Client: The target is a ribbon-helix-helix CopG domain-containing protein from Euryarchaeota: MRHRIHANYIGDQMKAETITARVPEDLLREIEEIGEVEEIDRTEVVKRLLSSAAKHWKVERALQLLRDGKVTLRRAARIAEVTYVEMLDLSSQMDIAIKMEPEDVIKDLEG

The starting nanobody, numbered sequentially along its chain, is: QVQLVESGGGLVQPGRSLRLSCAASGYPISFLDMAWYRQAPGKQRELVASILSDGTTGYADSVKGRFTISRDNGKNTVYLQMNSLKPEDTAVYYCNVLGFHYWGQGTQVTVSS

Backbone model:
Amino acid sequence: MRHRIHANYIGDQMKAETITARVPEDLLREIEEIGEVEEIDRTEVVKRLLSSAAKHWKVERALQLLRDGKVTLRRAARIAEVTYVEMLDLSSQMDIAIKMEPEDVIKDLEG
Amino acid sequence: QVQLVESGGGLVQPGRSLRLSCAASGYPISFLDMAWYRQAPGKQRELVASILSDGTTGYADSVKGRFTISRDNGKNTVYLQMNSLKPEDTAVYYCNVLGFHYWGQGTQVTVSS
Repeated sequence: MRHRIHANYIGDQMKAETITARVPEDLLREIEEIGEVEEIDRTEVVKRLLSSAAKHWKVERALQLLRDGKVTLRRAARIAEVTYVEMLDLSSQMDIAIKMEPEDVIKDLEG
Repeated sequence: QVQLVESGGGLVQPGRSLRLSCAASGYPISFLDMAWYRQAPGKQRELVASILSDGTTGYADSVKGRFTISRDNGKNTVYLQMNSLKPEDTAVYYCNVLGFHYWGQGTQVTVSS
């Protein structure tokens, strides 16, 4: 019975690249510990941690740009790769003033 | 920046239960992989339980069947239900994002025999 790699391949294997880095002993131990707890191999742990960190960074960046008044809510949602409603909830939870786009204001004045 | 505050620790007898809470603010936990770690005096911090953003949970062998991690996204809080506590569970318990290295004060759990 050949492995069902192809079902999981289509997105990852055909476009995957290898990266290498030296890591501190403590980090390697943590990666192995996560693999034991979640029952996944070391490579999968590394991929998950990198993906999680990138996602976190995008959301934090979007929130900071919103807080600084540099982007609208719609643009922040795109940067964070979340829905508009999710970004609205995020900004509300963090007490961030929402920046409206000028065309939204113009429409209100014309109505 | 997410801020995490652990609570619910205490002094209990072996065989009893405790429920730890991890209240998060400044960031919704629904986007995060969350975990409980513990550190006993003179020992390395160890991962106890994790709950991934998709709801998948994992446990260290030493706590499987006794501990349950869960979360309430509406309260932005992660929990650790600890049943059948043993003296070797005595430690400071920390909540964190899985793989992140920013540590709060934790909450002390002491199981005295």

Consultant: All structures and binding outcomes here are computed predictions, and none comes from an assay.

Client: What happens with Ser53 to Gly, Gly58 to Pro and Tyr59 to His, all in the binder's CDR2?

Consultant: Gly58's backbone hydrogen-bonds to target Glu38, while Ser53 grazes target Arg48 and Tyr59 grazes target Val37. Predicted binding is greatly reduced, and no reliable pose emerges. Proline lacks a backbone NH and stiffens the chain, which may contribute, but no substitution is tested alone.

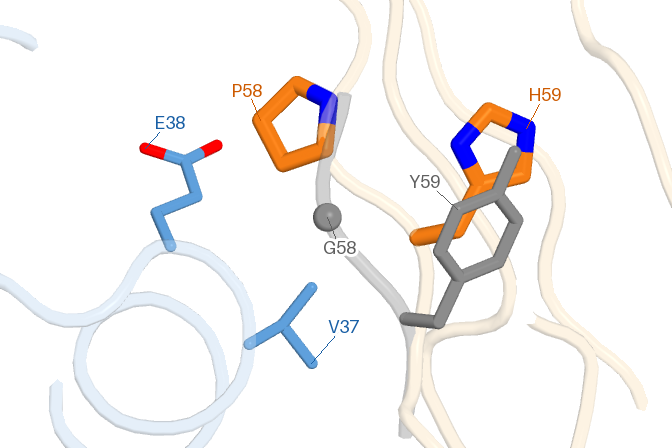
Gly58 to Pro and Tyr59 to His near target Val37 and Glu38, with old side chains gray, new ones orange and target residues blue. In every panel, a dashed line is a polar contact in that particular model; only those that persist from model to model count as bonds in the text.

Client: How about Gly26 to Tyr, Tyr27 to Arg and Gly99 to Arg?

Consultant: Tyr27 rests on target Val59. Gly26 brushes target Met94, and Gly99 brushes target Glu30 and Leu49. This mutant underperforms in silico. Arg27 forms a salt bridge with target Glu60, but the other new residues make little contact, and binder Tyr37 loses its hydrogen bond to target Glu30. The bridge apparently cannot offset the other changes.

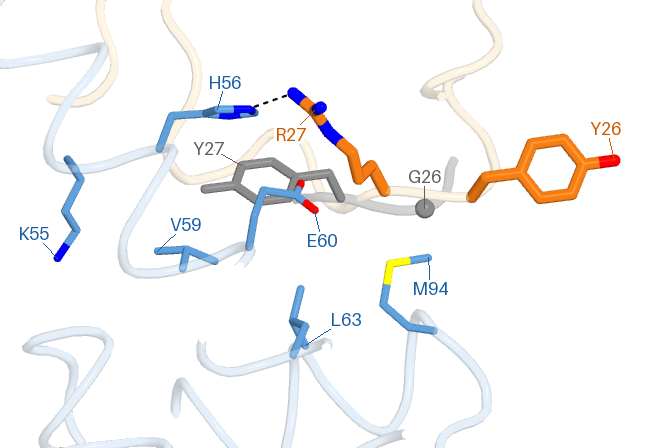
Tyr27 to Arg and Gly26 to Tyr, with target His56, Val59, Glu60 and Met94.

Client: And Phe31 to Ile, Asp33 to Gln and Gly58 to Met?

Consultant: Phe31 lies against target Val82, Glu86 and Leu90, Asp33 pairs with target Arg48, and Gly58 has its backbone bond to target Glu38. The predicted effect is strongly negative, leaving no trustworthy pose. Losing an aromatic ring and a complementary charge together could explain it.

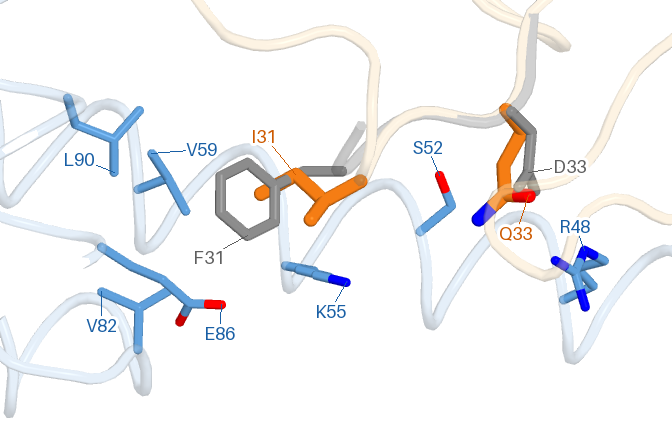
Phe31 to Ile and Asp33 to Gln, overlaid on the earlier pose, with target Arg48, Val82, Glu86 and Leu90.

Client: What does Leu52 to Arg do by itself?

Consultant: Leu52 sits against target Glu38 and Arg48. Predicted binding is improved, and this mutant becomes the template, the design that further substitutions build on. Arg52 makes a salt bridge with Glu38 and still lies along Arg48. That pairing probably outweighs both the nearby like charge and the loss of binder Asp33's bridge and Tyr37's hydrogen bond.

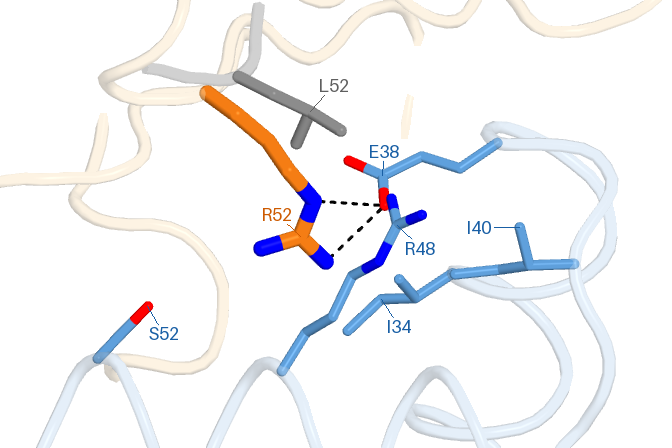
Leu52 to Arg, with target Ile34, Glu38, Ile40 and Arg48.

Client: What about Tyr27 to Phe, Ser30 to Arg and Leu32 to Tyr in CDR1?

Consultant: Tyr27 hydrogen-bonds to target His56 and contacts Val59 and Glu60. Ser30 has no stable partner, and Leu32 only skims His56. The mutant outperforms the template in silico and replaces it.

Phe27 makes little contact, but Arg30 bridges to target Glu86, and Tyr32 lies on target Lys55 and His56, hydrogen-bonding to the latter's backbone. Binder Gly26 gains a backbone bond to target Gln93, and Asp33 regains its bridge. The loop seems better anchored, though the credit cannot be divided.

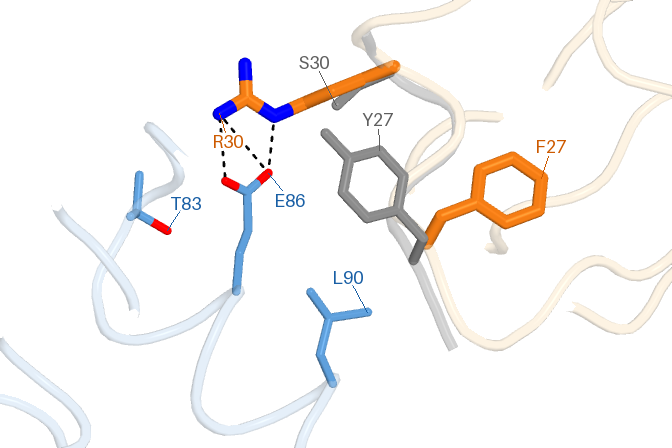
Tyr27 to Phe and Ser30 to Arg, with the old binder overlaid on the new pose, near target Thr83, Glu86 and Leu90.

Client: Suppose we take Tyr32 to Phe, Leu98 to Gln and Tyr102 to Leu?

Consultant: Tyr32 holds target Lys55 and His56, Leu98 leans on target Ile34, and Tyr102 grazes His56. The combination is predicted to be very harmful. Phe32 keeps the packing without the hydrogen bond, Leu102 has no lasting contact, and Gln98 trades Ile34 for hydrogen bonds to target Arg48 and Ser52. Those may be poor compensation for a hydrophobic contact.

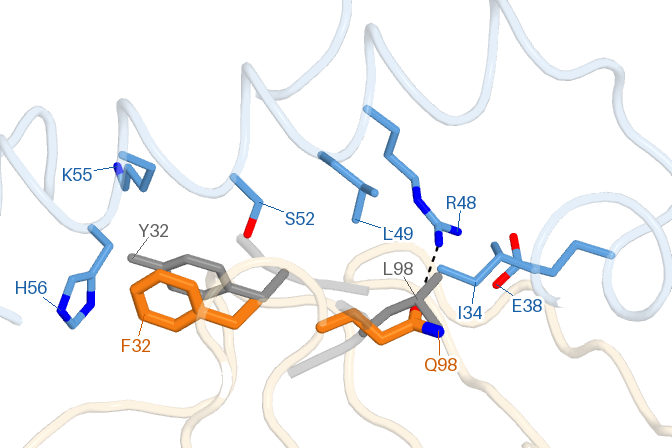
Tyr32 to Phe and Leu98 to Gln, with target Ile34, Arg48, Ser52, Lys55 and His56.

Client: How do Tyr32 to Leu, Arg52 to Gly and Gly99 to Lys fare?

Consultant: Tyr32 lies on target Lys55 and His56, Arg52 pairs with target Glu38, and Gly99 lightly touches target Glu30, Ile34 and Leu49. Predicted binding is sharply reduced, with no dependable pose. Two likely anchors disappear as a long charged side chain arrives, and any of these could matter.

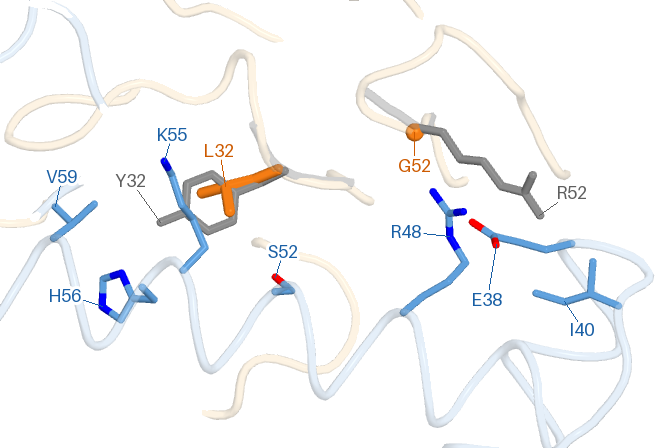
Tyr32 to Leu and Arg52 to Gly, overlaid on the earlier pose, with target Glu38, Arg48, Lys55 and His56.

Client: And Phe27 to Pro, Arg30 to Ser and Phe100 to Tyr?

Consultant: Phe27 brushes target Leu90, Arg30 bridges to target Glu86, and Phe100 nestles against target Ser52, Ala53 and His56. The mutant underperforms badly in silico. Pro27 settles on target Leu90 and Met94, but Ser30 and Tyr100 have no steady partners. The lost bridge may hurt, and the extra hydroxyl may not fit where Phe100 sits.

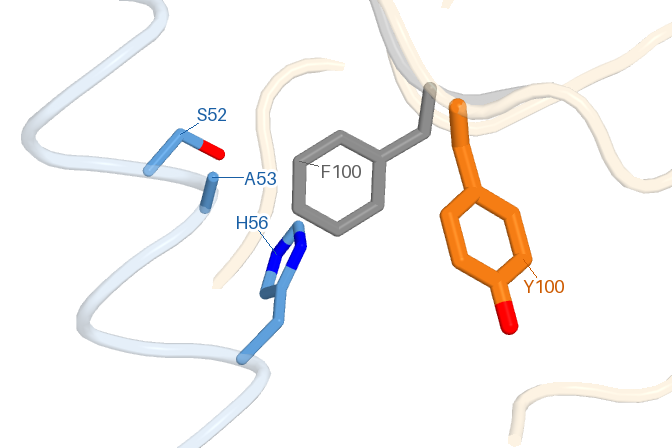
Phe100 to Tyr, with target Ser52, Ala53 and His56.

Client: What comes of Arg30 to Tyr, Tyr32 to His and Tyr102 to Leu?

Consultant: Arg30 pairs with target Glu86, Tyr32 covers target Lys55 and His56, and Tyr102 skims His56. The predicted effect is heavily negative. Tyr30 still hydrogen-bonds to Glu86 and His32 to His56, while Leu102 drifts out of contact. Hydrogen bonds may not make up for the charge pair and the larger ring's reach to Lys55.

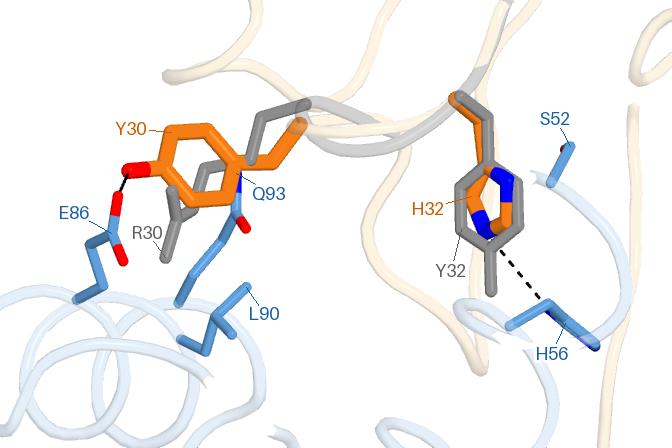
Tyr32 to His and Arg30 to Tyr, with the old binder overlaid on the new pose, near target His56, Glu86 and Leu90.

Client: What about just Tyr102 to Phe?

Consultant: Tyr102 has only a glancing contact with target His56. Removing its hydroxyl is predicted to be harmful. Phe102 grazes His56 much as before, so the local contacts do not explain the result. Elsewhere, binder Gly26 loses its bond to target Gln93 and Asp33 its bridge to target Arg48, suggesting an indirect effect.

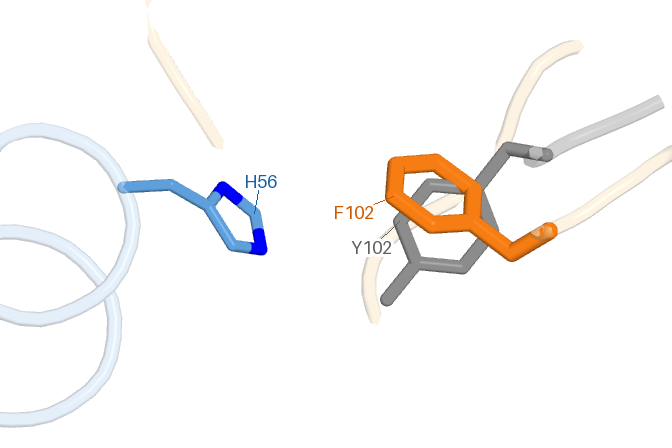
Tyr102 to Phe, with target His56.

Client: How about Phe27 to Val, Arg52 to Tyr and Phe100 to Tyr?

Consultant: Phe27 hardly meets target Leu90, Arg52 bridges to target Glu38, and Phe100 fits against target Ser52, Ala53 and His56. Predicted binding is severely reduced, and the pose is uncertain. Losing Arg52's charge is a plausible cause, as is Tyr100, which also appears in an earlier unfavorable combination.

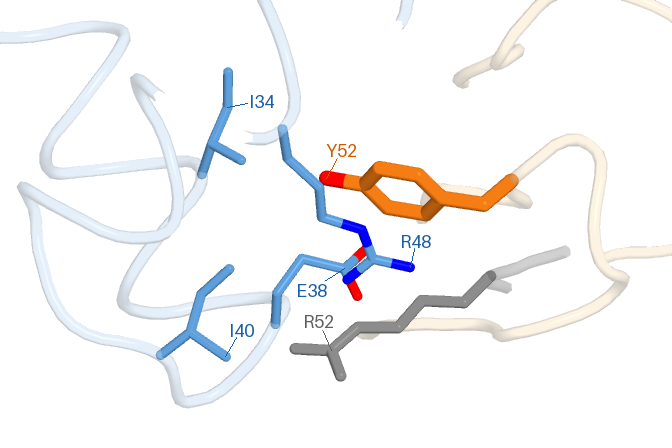
Arg52 to Tyr, with target Ile34, Glu38, Ile40 and Arg48.

Client: And Asp33 to Leu alone?

Consultant: Asp33 forms a salt bridge with target Arg48 while sitting near the like-charged target Glu38. This substitution is predicted to be highly harmful, and no credible pose remains. The bridge cannot be the whole explanation, since the Arg52 mutant does well without it. More likely, a hydrophobic side chain suits this charged spot poorly.

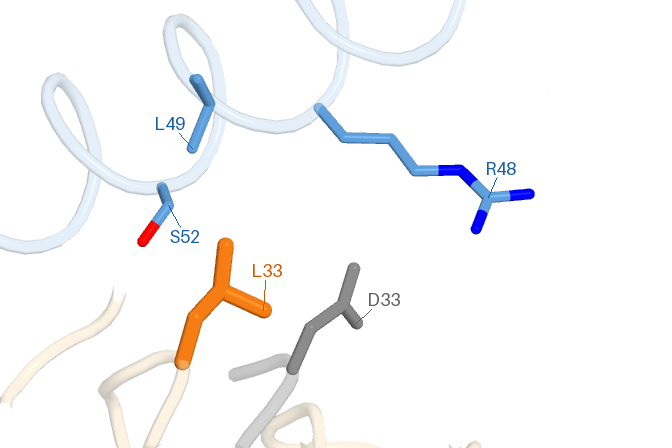
Asp33 to Leu, with target Arg48, Leu49 and Ser52.

Client: What happens with Arg30 to Ser, Gly58 to Asn and His101 to Gly?

Consultant: Arg30 pairs with target Glu86, Gly58 now just brushes target Val37, and His101 hydrogen-bonds to target Glu30. The mutant underperforms by a wide margin in silico, and the pose shifts. Asn58 contacts Val37 and hydrogen-bonds to target Glu38, but Ser30 and Gly101 let go of their glutamates, which probably costs more.

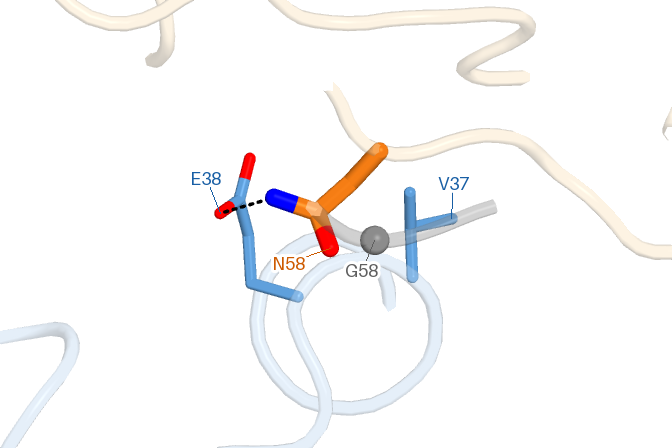
Gly58 to Asn, with target Val37 and Glu38.

Client: What does Gly26 to Val do?

Consultant: Gly26 hydrogen-bonds through its backbone to target Gln93. The predicted effect is negative. Val26 loses that bond and only skims target Leu90 and Met94. A beta-branched residue may restrict the backbone shape that the bond needs.

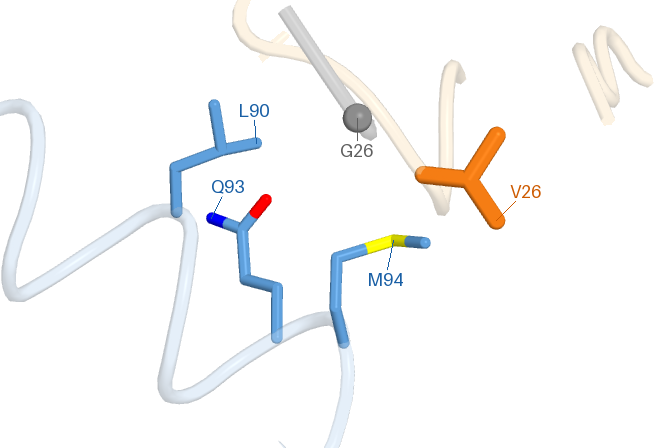
Gly26 to Val, with target Leu90, Gln93 and Met94.

Client: And Pro28 to Leu, Phe31 to Leu and Gly58 to Asn?

Consultant: Pro28 rests on target Leu90, Phe31 on target Lys55 and Val82, and Gly58 grazes target Val37. Together these are predicted to be helpful, and the mutant becomes the template.

Leu28 spans target Glu86 and Leu90, Leu31 makes a backbone hydrogen bond to Lys55, and Asn58 lies against target Val37 and Glu38. Broader packing may explain the gain despite the loss of binder Asp33's bridge. Unlike the earlier Asn58 mutant, this one keeps Arg30 and His101.

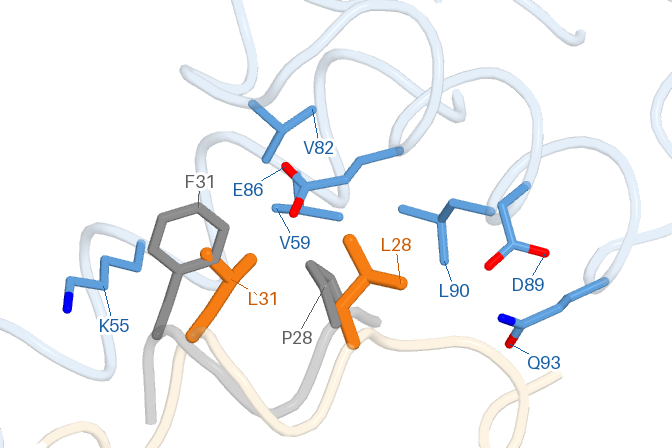
Phe31 to Leu and Pro28 to Leu, with target Lys55, Val82, Glu86 and Leu90.

Client: What about Gly99 to Lys on its own?

Consultant: Gly99 lies in light contact with target Glu30, Ile34 and Leu49. Predicted binding is drastically reduced, with no convincing pose. Although Glu30 offers an opposite charge, there may be little room for a long side chain. That also fits the earlier mutants carrying Arg or Lys here.

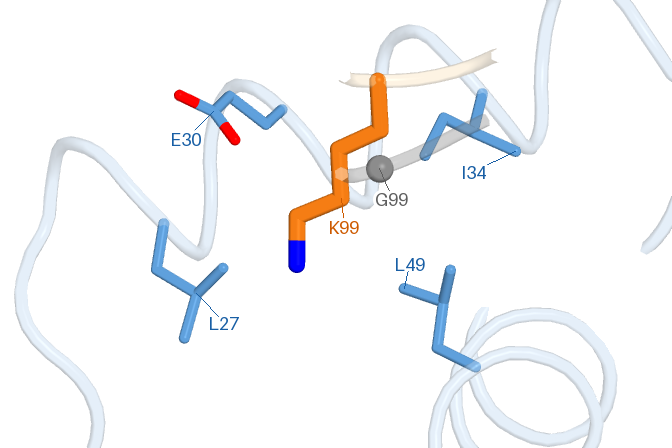
Gly99 to Lys, with target Leu27, Glu30, Ile34 and Leu49.

Client: How do Tyr32 to Trp, Asp33 to His and Leu98 to Trp fare?

Consultant: Tyr32 sits on target Lys55 and His56, Asp33 now only brushes target Arg48, and Leu98 presses on target Ile34. The predicted effect is strongly negative, and the mutant finds no reliable pose. These larger rings may crowd the interface, though their separate effects are unknown.

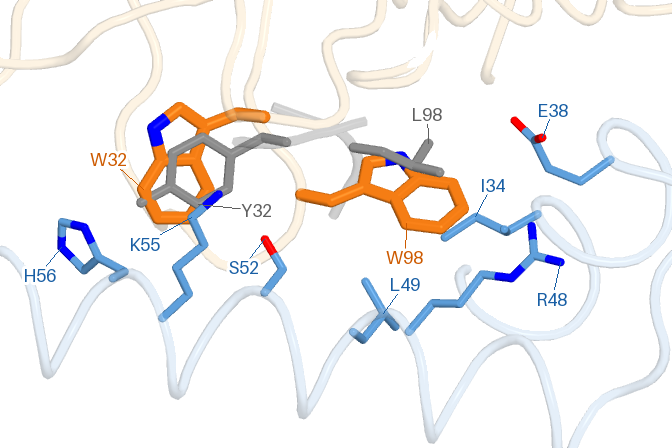
Tyr32 to Trp and Leu98 to Trp, with target Ile34, Arg48, Lys55 and His56.

Client: And Gly26 to Asn, Arg52 to Tyr and Tyr102 to Lys?

Consultant: Gly26 bonds to target Gln93, Arg52 bridges to target Glu38, and Tyr102 now packs against and hydrogen-bonds to target His56. This mutant falls far short of the template in silico. Asn26 preserves the backbone bond, but Tyr52 offers Glu38 a hydrogen bond in place of a salt bridge, and Lys102 leaves His56. Those two changes are the likelier causes.

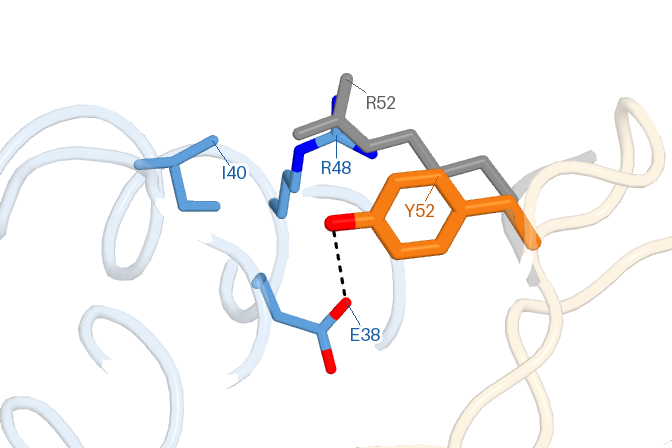
Arg52 to Tyr, with target Glu38, Ile40 and Arg48.

Client: Which design comes out best overall?

Consultant: It is the template carrying Phe27, Leu28, Arg30, Leu31, Tyr32, Arg52 and Asn58. Its predicted binding is greatly improved over the start, and its interface is modelled with confidence.

Its sequence is: QVQLVESGGGLVQPGRSLRLSCAASGFLIRLYDMAWYRQAPGKQRELVASIRSDGTTNYADSVKGRFTISRDNGKNTVYLQMNSLKPEDTAVYYCNVLGFHYWGQGTQVTVSS

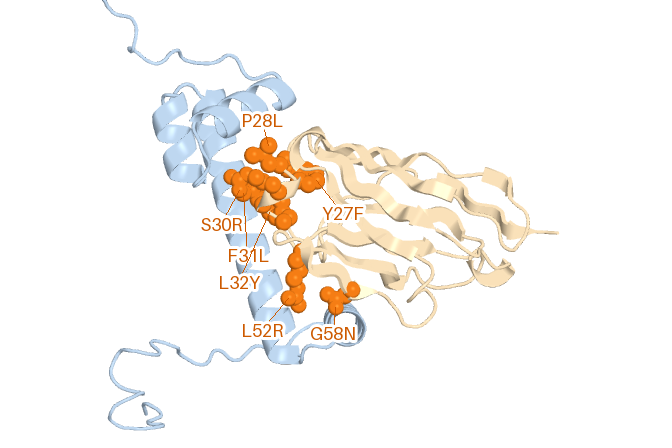
The whole final complex, with the target pale blue, the binder pale orange and side chains that differ from the start as orange spheres.

Client: So what does this target want from a binder?

Consultant: The predictions favor positive charges facing its glutamates: binder Arg52 at Glu38, Arg30 at Glu86 and the unchanged framework Lys64 at Glu39, along with His101's hydrogen bond to Glu30. They favor leucines on its hydrophobic surfaces, with binder Leu47 and Leu98 at Ile34 and Leu28 at Leu90. Aromatic binder residues Tyr32, Phe100 and Tyr102 gather around target His56, while binder Asn58 and Ser50 flank target Glu38.

On the binder, single substitutions argue against leucine at 33, lysine at 99, valine at 26 and phenylalanine at 102, so keep Asp33, both glycines and the tyrosine. Less directly, the combined substitutions warn against neutralizing Arg30 or Arg52, adding a hydroxyl to Phe100, or replacing Leu98 with a polar or bulky residue.